Our target is a putative toxin of the YafO-YafN toxin-antitoxin system from Gammaproteobacteria, and we begin with a 68-residue minibinder against it. Nothing here comes from an experiment: the structures and all effects on binding are computed.

The target sequence: MTRVFKARPILDALTEAEQHQLVSDFKSYKEGELPELFGRDVLYDHPMNLAAIKDEEVRHLHLGNADAPWPIWKAQFNRTSDKHLVYCCGDTHPDRYLLMAILTPSAHDKAKDNNVMSRLGTMAEKFKEIH

The starting binder: GITRINPLLSSEEVQRAANEIIRSLGGEFDTEVDTFEDEDTGISLVVYILTNKKTGEVYSYLFRVRPQ

Predicted complex (target, then binder):
């Protein structure tokens, strides 16, 4: 069964209602649905990405804008944005997920900030050590 | 590794326990804290990551914290 944990950046960035909606959508997504505002979902695998982020297989999921949602016919991989949900899963429990942060605006530029990404890498490492 | 502190504690109890652990280890530590709140239960997993400033040795402690 999909279990979802929220890291401090998520707790601080969103209201409780927003957190609940995000988690509900994320659970549906991992159960095989595609929420309207969920887009491209890929590993951080660029050579310039911090090694810790790559080693812990941290992912980013492009988030859409409710005011201008992607057309329903647009393939998930082509649904791109500058607002990214950063997340990972457990090691021995891959059905357990950590929502780590929302990088917005300019998520691609924020992913180049080694202070931010180093902290997220440590977070993912600890989550996988627990799970 | 992570040392698991099994009792479910309040935030205040975790703070006191962490301070006592740091005191018992001796020396000076840099402290980092990660929080992972379980959406279903409201219980948080709180990881204290203690790095000895002199030796670089790392000790990690996992607490389970009651919903507020």

Let's see how it sits. The binder's first strand and the following loop run alongside a target strand, with binder E37 and E39 pairing backbone to backbone with target K6 and V4. The binder's acidic run, E37 through D40, forms salt bridges with target R3, K6 and K27. Next to it, binder F36 settles among target F5, L98, M123, K126, F127 and I130. The binder's I2, D34, I49, S60 and L62 meet the target's C-terminal helix.

Each candidate is made from the best design so far, which we call the parent, and is compared with it. Substitutions are always in the binder.

## Position 47

We start with V to L at position 47, in the second strand, and the candidate ranks worse. Valine only grazes target K126 and I130, while leucine rests against K126. But binder F36 and S60 lose their contacts with that lysine, and binder D34 leaves target M123. The longer side chain may be disturbing its neighbours, so we keep valine.

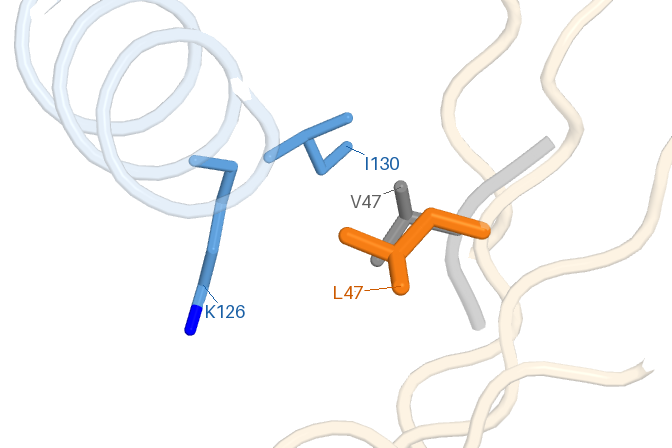
V to L at position 47 near target K126 and I130, with the old side chain gray, the new one orange and target residues blue. Throughout, dashed lines are the polar contacts of just the one model drawn; a bond that most other predictions lack is treated as absent in the text.

## Positions 37 and 60

Next come E to R at position 37, in the first strand, and S to P at position 60, in the third. Predicted affinity is lower. Arginine keeps the backbone pairing with target K6 but loses the salt bridge and brings positive charge near target R8. Proline, usually awkward in a strand, gives up serine's hydrogen bond to target K126. Either could be responsible, and neither is kept.

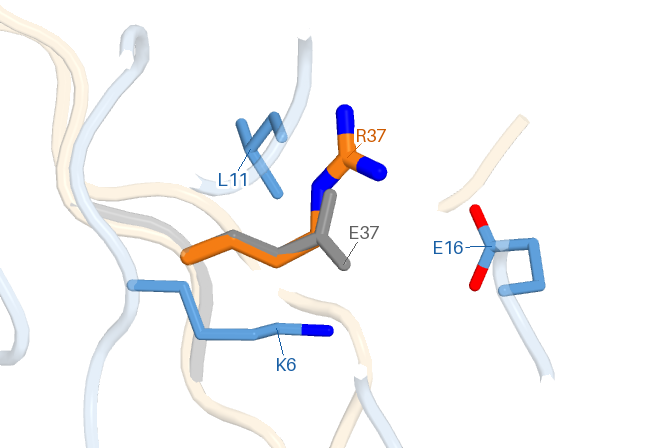
E to R at position 37, with target K6, L11 and E16.

## Positions 36 and 37

With F to Y at position 36 and E to D at position 37, the design ranks far worse. Tyrosine hydrogen bonds to the backbone of target M123 but no longer packs against M123 or K126. The shorter aspartate loses the salt bridge to target K6, and binder E39 lets go of target H20. A hydroxyl may be costly in such a greasy pocket, though we cannot separate the substitutions.

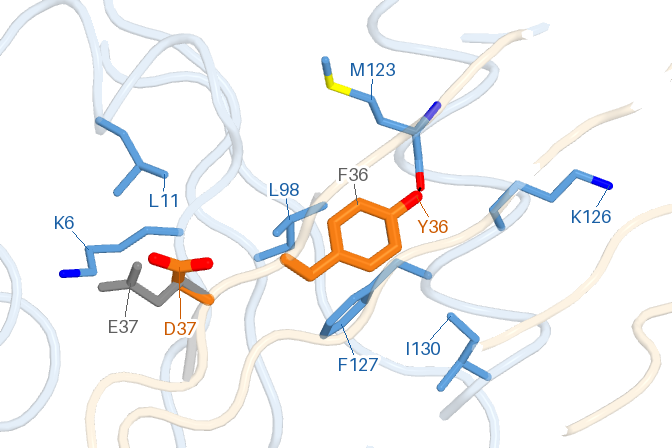
F to Y at position 36 and E to D at position 37, with target residues including K6, L98, M123 and F127.

## Position 35

T to V at position 35, in the first strand, leaves predicted affinity about the same. Threonine brushes target K6, A7, R8 and L11; valine lies against R8 and pairs with its backbone. The added contacts bring no clear benefit, and the parent stays.

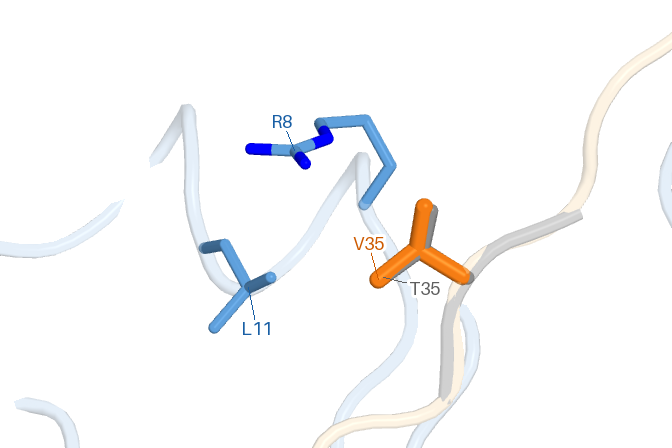
T to V at position 35, with target R8 and L11.

## Positions 34 and 49

Now take D to G at position 34, in the first strand, with I to M at position 49, in the second. The pair is predicted to diminish binding. Glycine loses aspartate's contact with target M123, while methionine touches target K126 as isoleucine does. The lost contact could matter, as could a looser sheet, since both new residues favor strands less than those they replace.

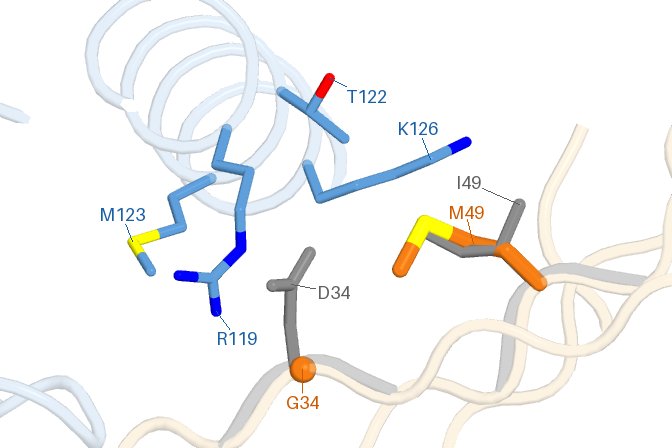
D to G at position 34 and I to M at position 49, with target R119, T122, M123 and K126.

## Positions 17 and 32

Here we have A to Q at position 17, in the binder's helix, and E to M at position 32, in the first strand. Predicted affinity is higher. Position 17 makes no lasting target contact before or after. At 32, glutamate hardly reaches target R119, whereas methionine lies against R119 and T122, and binder V47 now settles against target K126.

A flexible nonpolar chain plausibly suits the carbon-rich parts of arginine and threonine, but we cannot exclude a contribution from position 17. Both substitutions go into the new parent.

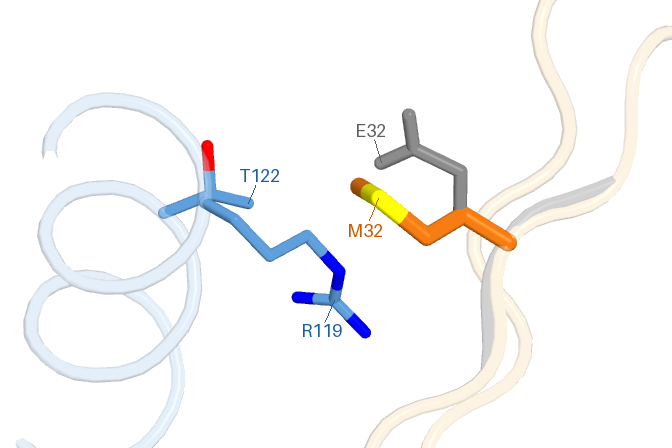
E to M at position 32, with target R119 and T122.

## Position 1

At the binder's N terminus, G to N at position 1 ranks about level with the parent. A glancing contact with target E129 becomes a hydrogen bond involving the backbone. Such a bond may be worth little at a mobile chain end, and glycine remains.

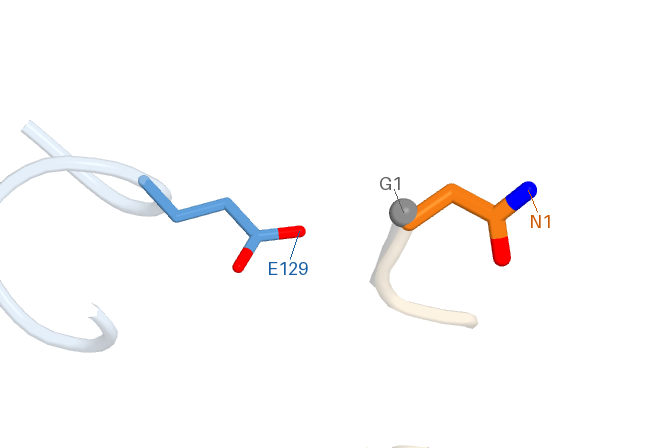
G to N at position 1, with target E129.

## Position 45

L to Q at position 45, in the second strand, is predicted to boost binding. Leucine leans on target F5; glutamine instead hydrogen bonds to H131, the last residue of the target sequence. We might infer that this spot at the rim of the hydrophobic patch suits an amide with a polar partner. Q45 joins Q17 and M32 in the parent.

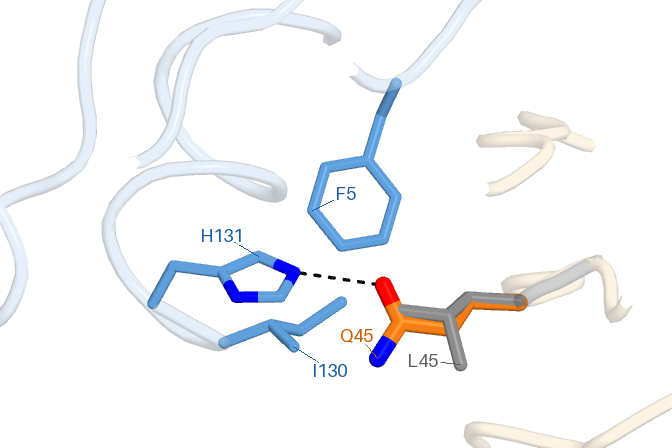
L to Q at position 45, with target F5, I130 and H131.

## Position 34

D to Y at position 34 makes little difference to predicted affinity. In the current parent, aspartate forms a salt bridge with target R119 and touches M123. Tyrosine hydrogen bonds to the R119 backbone and covers target T122 and M123, while binder M32 loses T122. It looks like an even trade, and we keep aspartate.

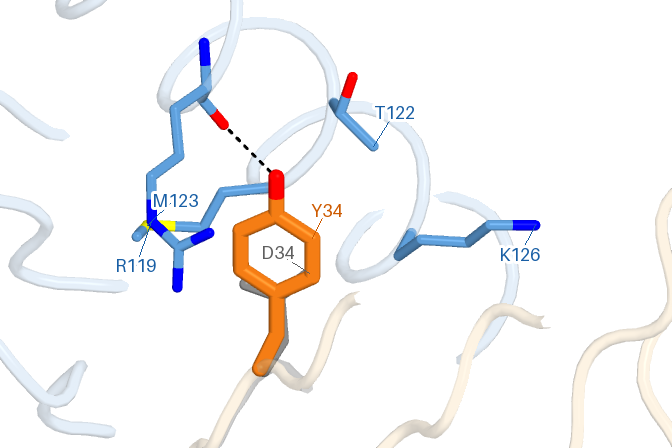
D to Y at position 34, with target R119, T122, M123 and K126.

## Arginine at position 37

E to R at position 37 returns, this time alone, and ranks about the same as the parent. Again the salt bridge to target K6 goes and a like charge approaches target R8, while the backbone pairing and the contact with target L11 survive. This points toward proline as the trouble in the earlier pair, although the parent has changed since then.

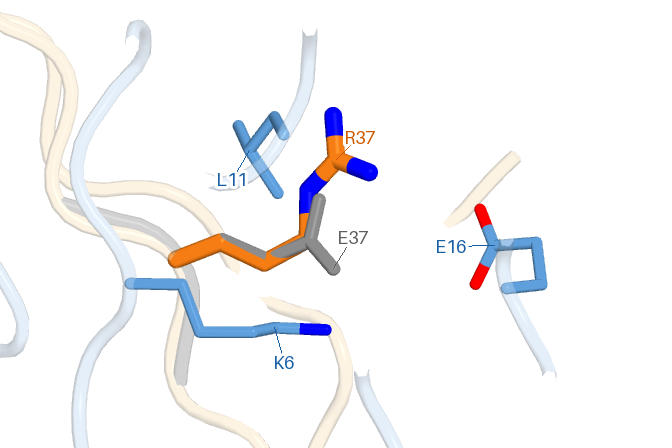
E to R at position 37, beside target K6, L11 and E16.

## Glutamine at position 37

With E to Q at position 37, predicted affinity is essentially unchanged. A neutral hydrogen bond to target K6 replaces the salt bridge, and the backbone pairing and contact with target L11 persist. Negative, positive and neutral side chains rank alike here, suggesting that those shared contacts matter more than charge. Glutamate stays.

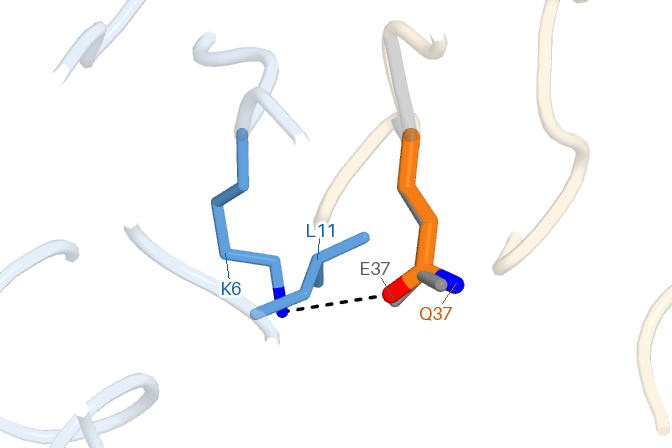
E to Q at position 37, with target K6 and L11.

## Position 60

S to W at position 60 is predicted to diminish binding sharply. Serine hydrogen bonds to target K126; tryptophan gives that up and spreads across target E125, K126 and E129. It touches more of the helix, but these residues are all charged, and covering them with a large ring probably costs them favorable contact with water.

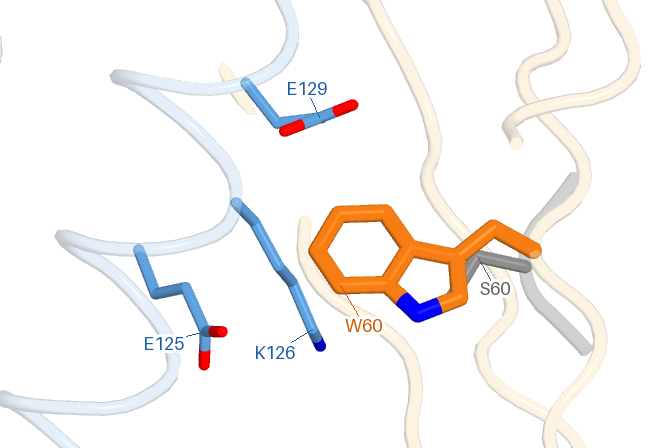
S to W at position 60, with target E125, K126 and E129.

## Positions 36 and 60

This candidate combines F to L at position 36 with S to D at position 60, and it ranks worse. Leucine retains only target L98 and F127 from phenylalanine's pocket. Aspartate turns the hydrogen bond with target K126 into a salt bridge, but sits near the negative E129. Binder M32 and V47 also lose target T122 and K126, respectively. An underfilled pocket and charge repulsion are both plausible causes.

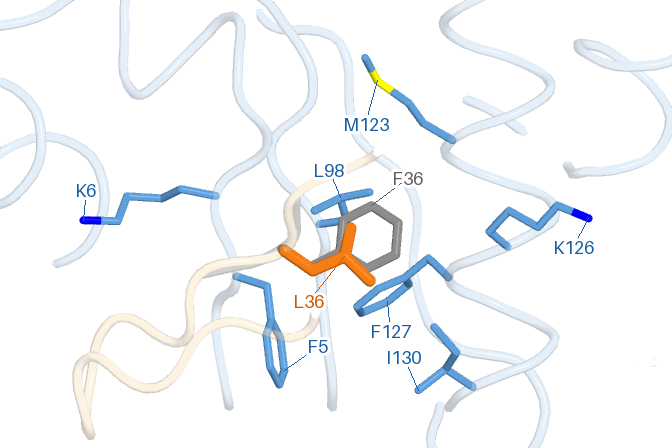
F to L at position 36, with target residues including F5, L98, M123, F127 and I130.

## Position 58

For V to E at position 58, in the third strand, the ranking hardly moves. Valine has no stable contact with the target, while glutamate forms a salt bridge with target K126. Perhaps that pairing only just repays the water it displaces. The parent is retained.

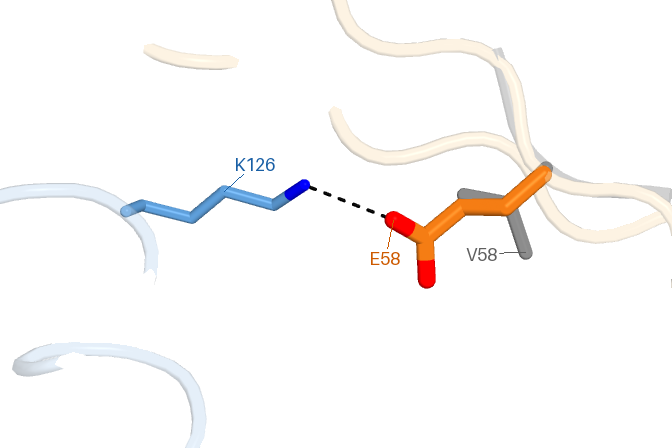
V to E at position 58, with target K126.

## Positions 2 and 40

In the binder's loops, I to Y at position 2 and D to E at position 40 together give lower predicted affinity. Isoleucine rests on target E129 and I130, but tyrosine finds no steady partner. Glutamate keeps aspartate's charge yet loses its salt bridge to target K27, merely skimming R3. Each substitution removes an interaction, so we cannot assign the blame.

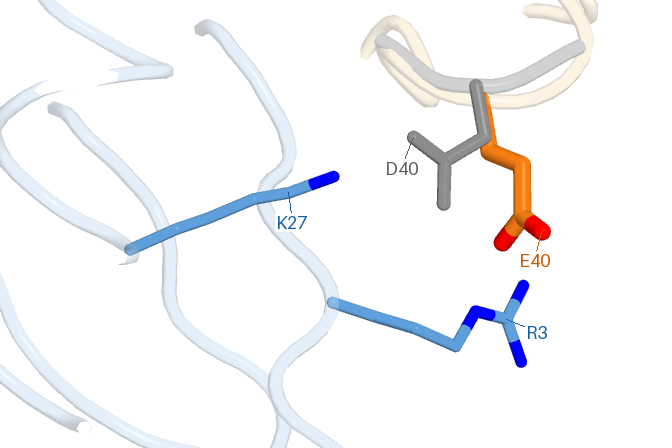
D to E at position 40, with target R3 and K27.

## Position 39

E to M at position 39, in the loop after the first strand, ranks worse. Methionine preserves the backbone pairing with target V4 and lies against V4, K6 and V23. It cannot reproduce glutamate's salt bridge to target K6 or hydrogen bond to H20, and nonpolar contact apparently does not compensate.

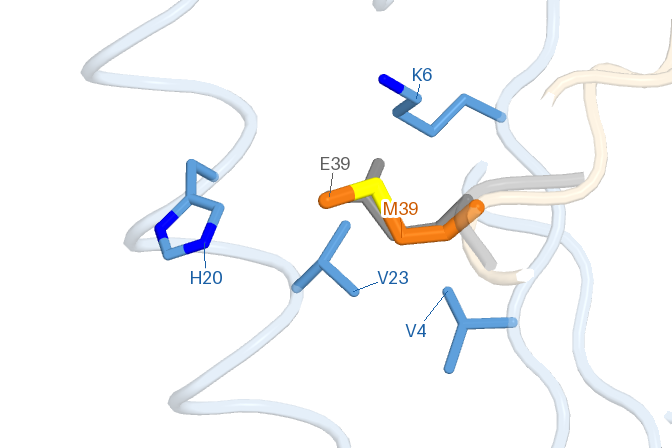
E to M at position 39, with target V4, K6, H20 and V23.

## Position 38

Next door in the first strand, D to M at position 38 is predicted to diminish binding. Contact with target F5 remains, but the salt bridge to target R3 disappears. Binder E39 also shifts, trading its polar links to target K6 and H20 for packing against V4 and a salt bridge with K27. Aspartate may therefore help organize the neighbouring loop.

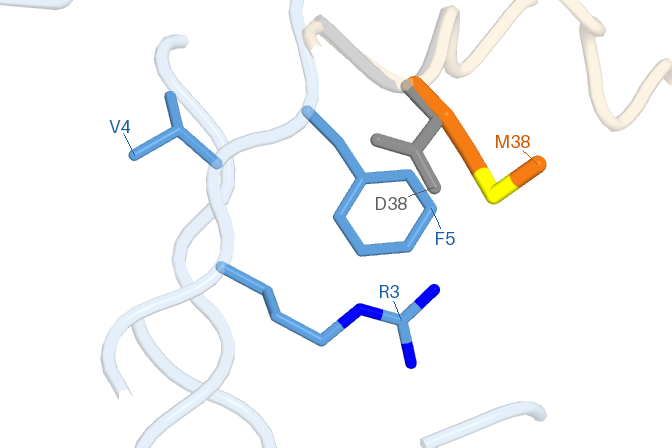
D to M at position 38, with target R3, V4 and F5.

## Positions 33 and 34

Now consider V to W at position 33 and D to W at position 34, both in the first strand. Predicted affinity is lower. Position 33 loses its backbone hydrogen bond to target R119. At 34, tryptophan stretches over target R119, T122, M123 and K126, but the salt bridge is gone, and binder M32 comes away from R119 and T122. The added bulk may displace that methionine, though we cannot say which ring is responsible.

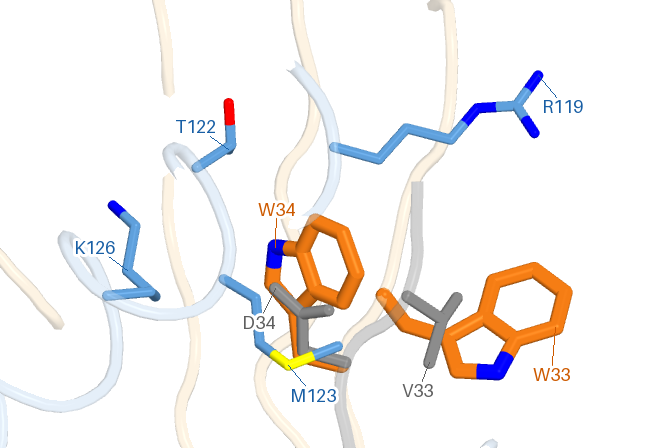
V to W at position 33 and D to W at position 34, with target R119, T122, M123 and K126.

## The resulting design

The best design overall carries A to Q at position 17, E to M at position 32 and L to Q at position 45. It ranks far better than the start, and its interface is predicted with confidence.

Its sequence: GITRINPLLSSEEVQRQANEIIRSLGGEFDTMVDTFEDEDTGISQVVYILTNKKTGEVYSYLFRVRPQ

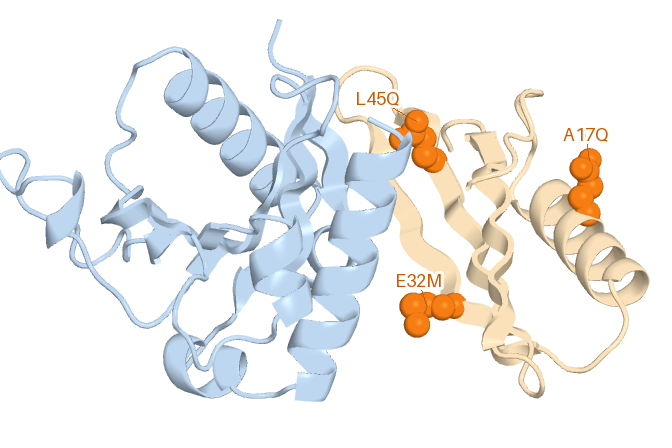
The whole final complex, with the target pale blue, the binder pale orange and the side chains that differ from the start as orange spheres.

So what does this target want? The predictions favor a binder strand that pairs with target V4 and K6 and places phenylalanine, at position 36, in the hydrophobic pocket beside them. Candidates with tyrosine or leucine there rank worse, although each carries another substitution. Acidic side chains are favored at binder positions 38 and 39, facing target R3, K6 and H20, while position 37 accepts glutamate, glutamine or arginine. Binder I2 and D40 look worth keeping, on the evidence of their joint replacement.

Toward the target's C terminus, the predictions favor glutamine at binder position 45 to reach target H131, and a small, neutral hydrogen bonder at 60 for target K126. Methionine at 32 appears to suit target R119 and T122, with the caveat that it arrives together with glutamine at 17.

They argue against tryptophan and probably proline at 60, leucine at 47, paired tryptophans at 33 and 34, and replacing the acids at 38 or 39 with methionine. Extra contact alone is no guarantee of higher predicted affinity, so for each new side chain, ask what it and its neighbours have to give up.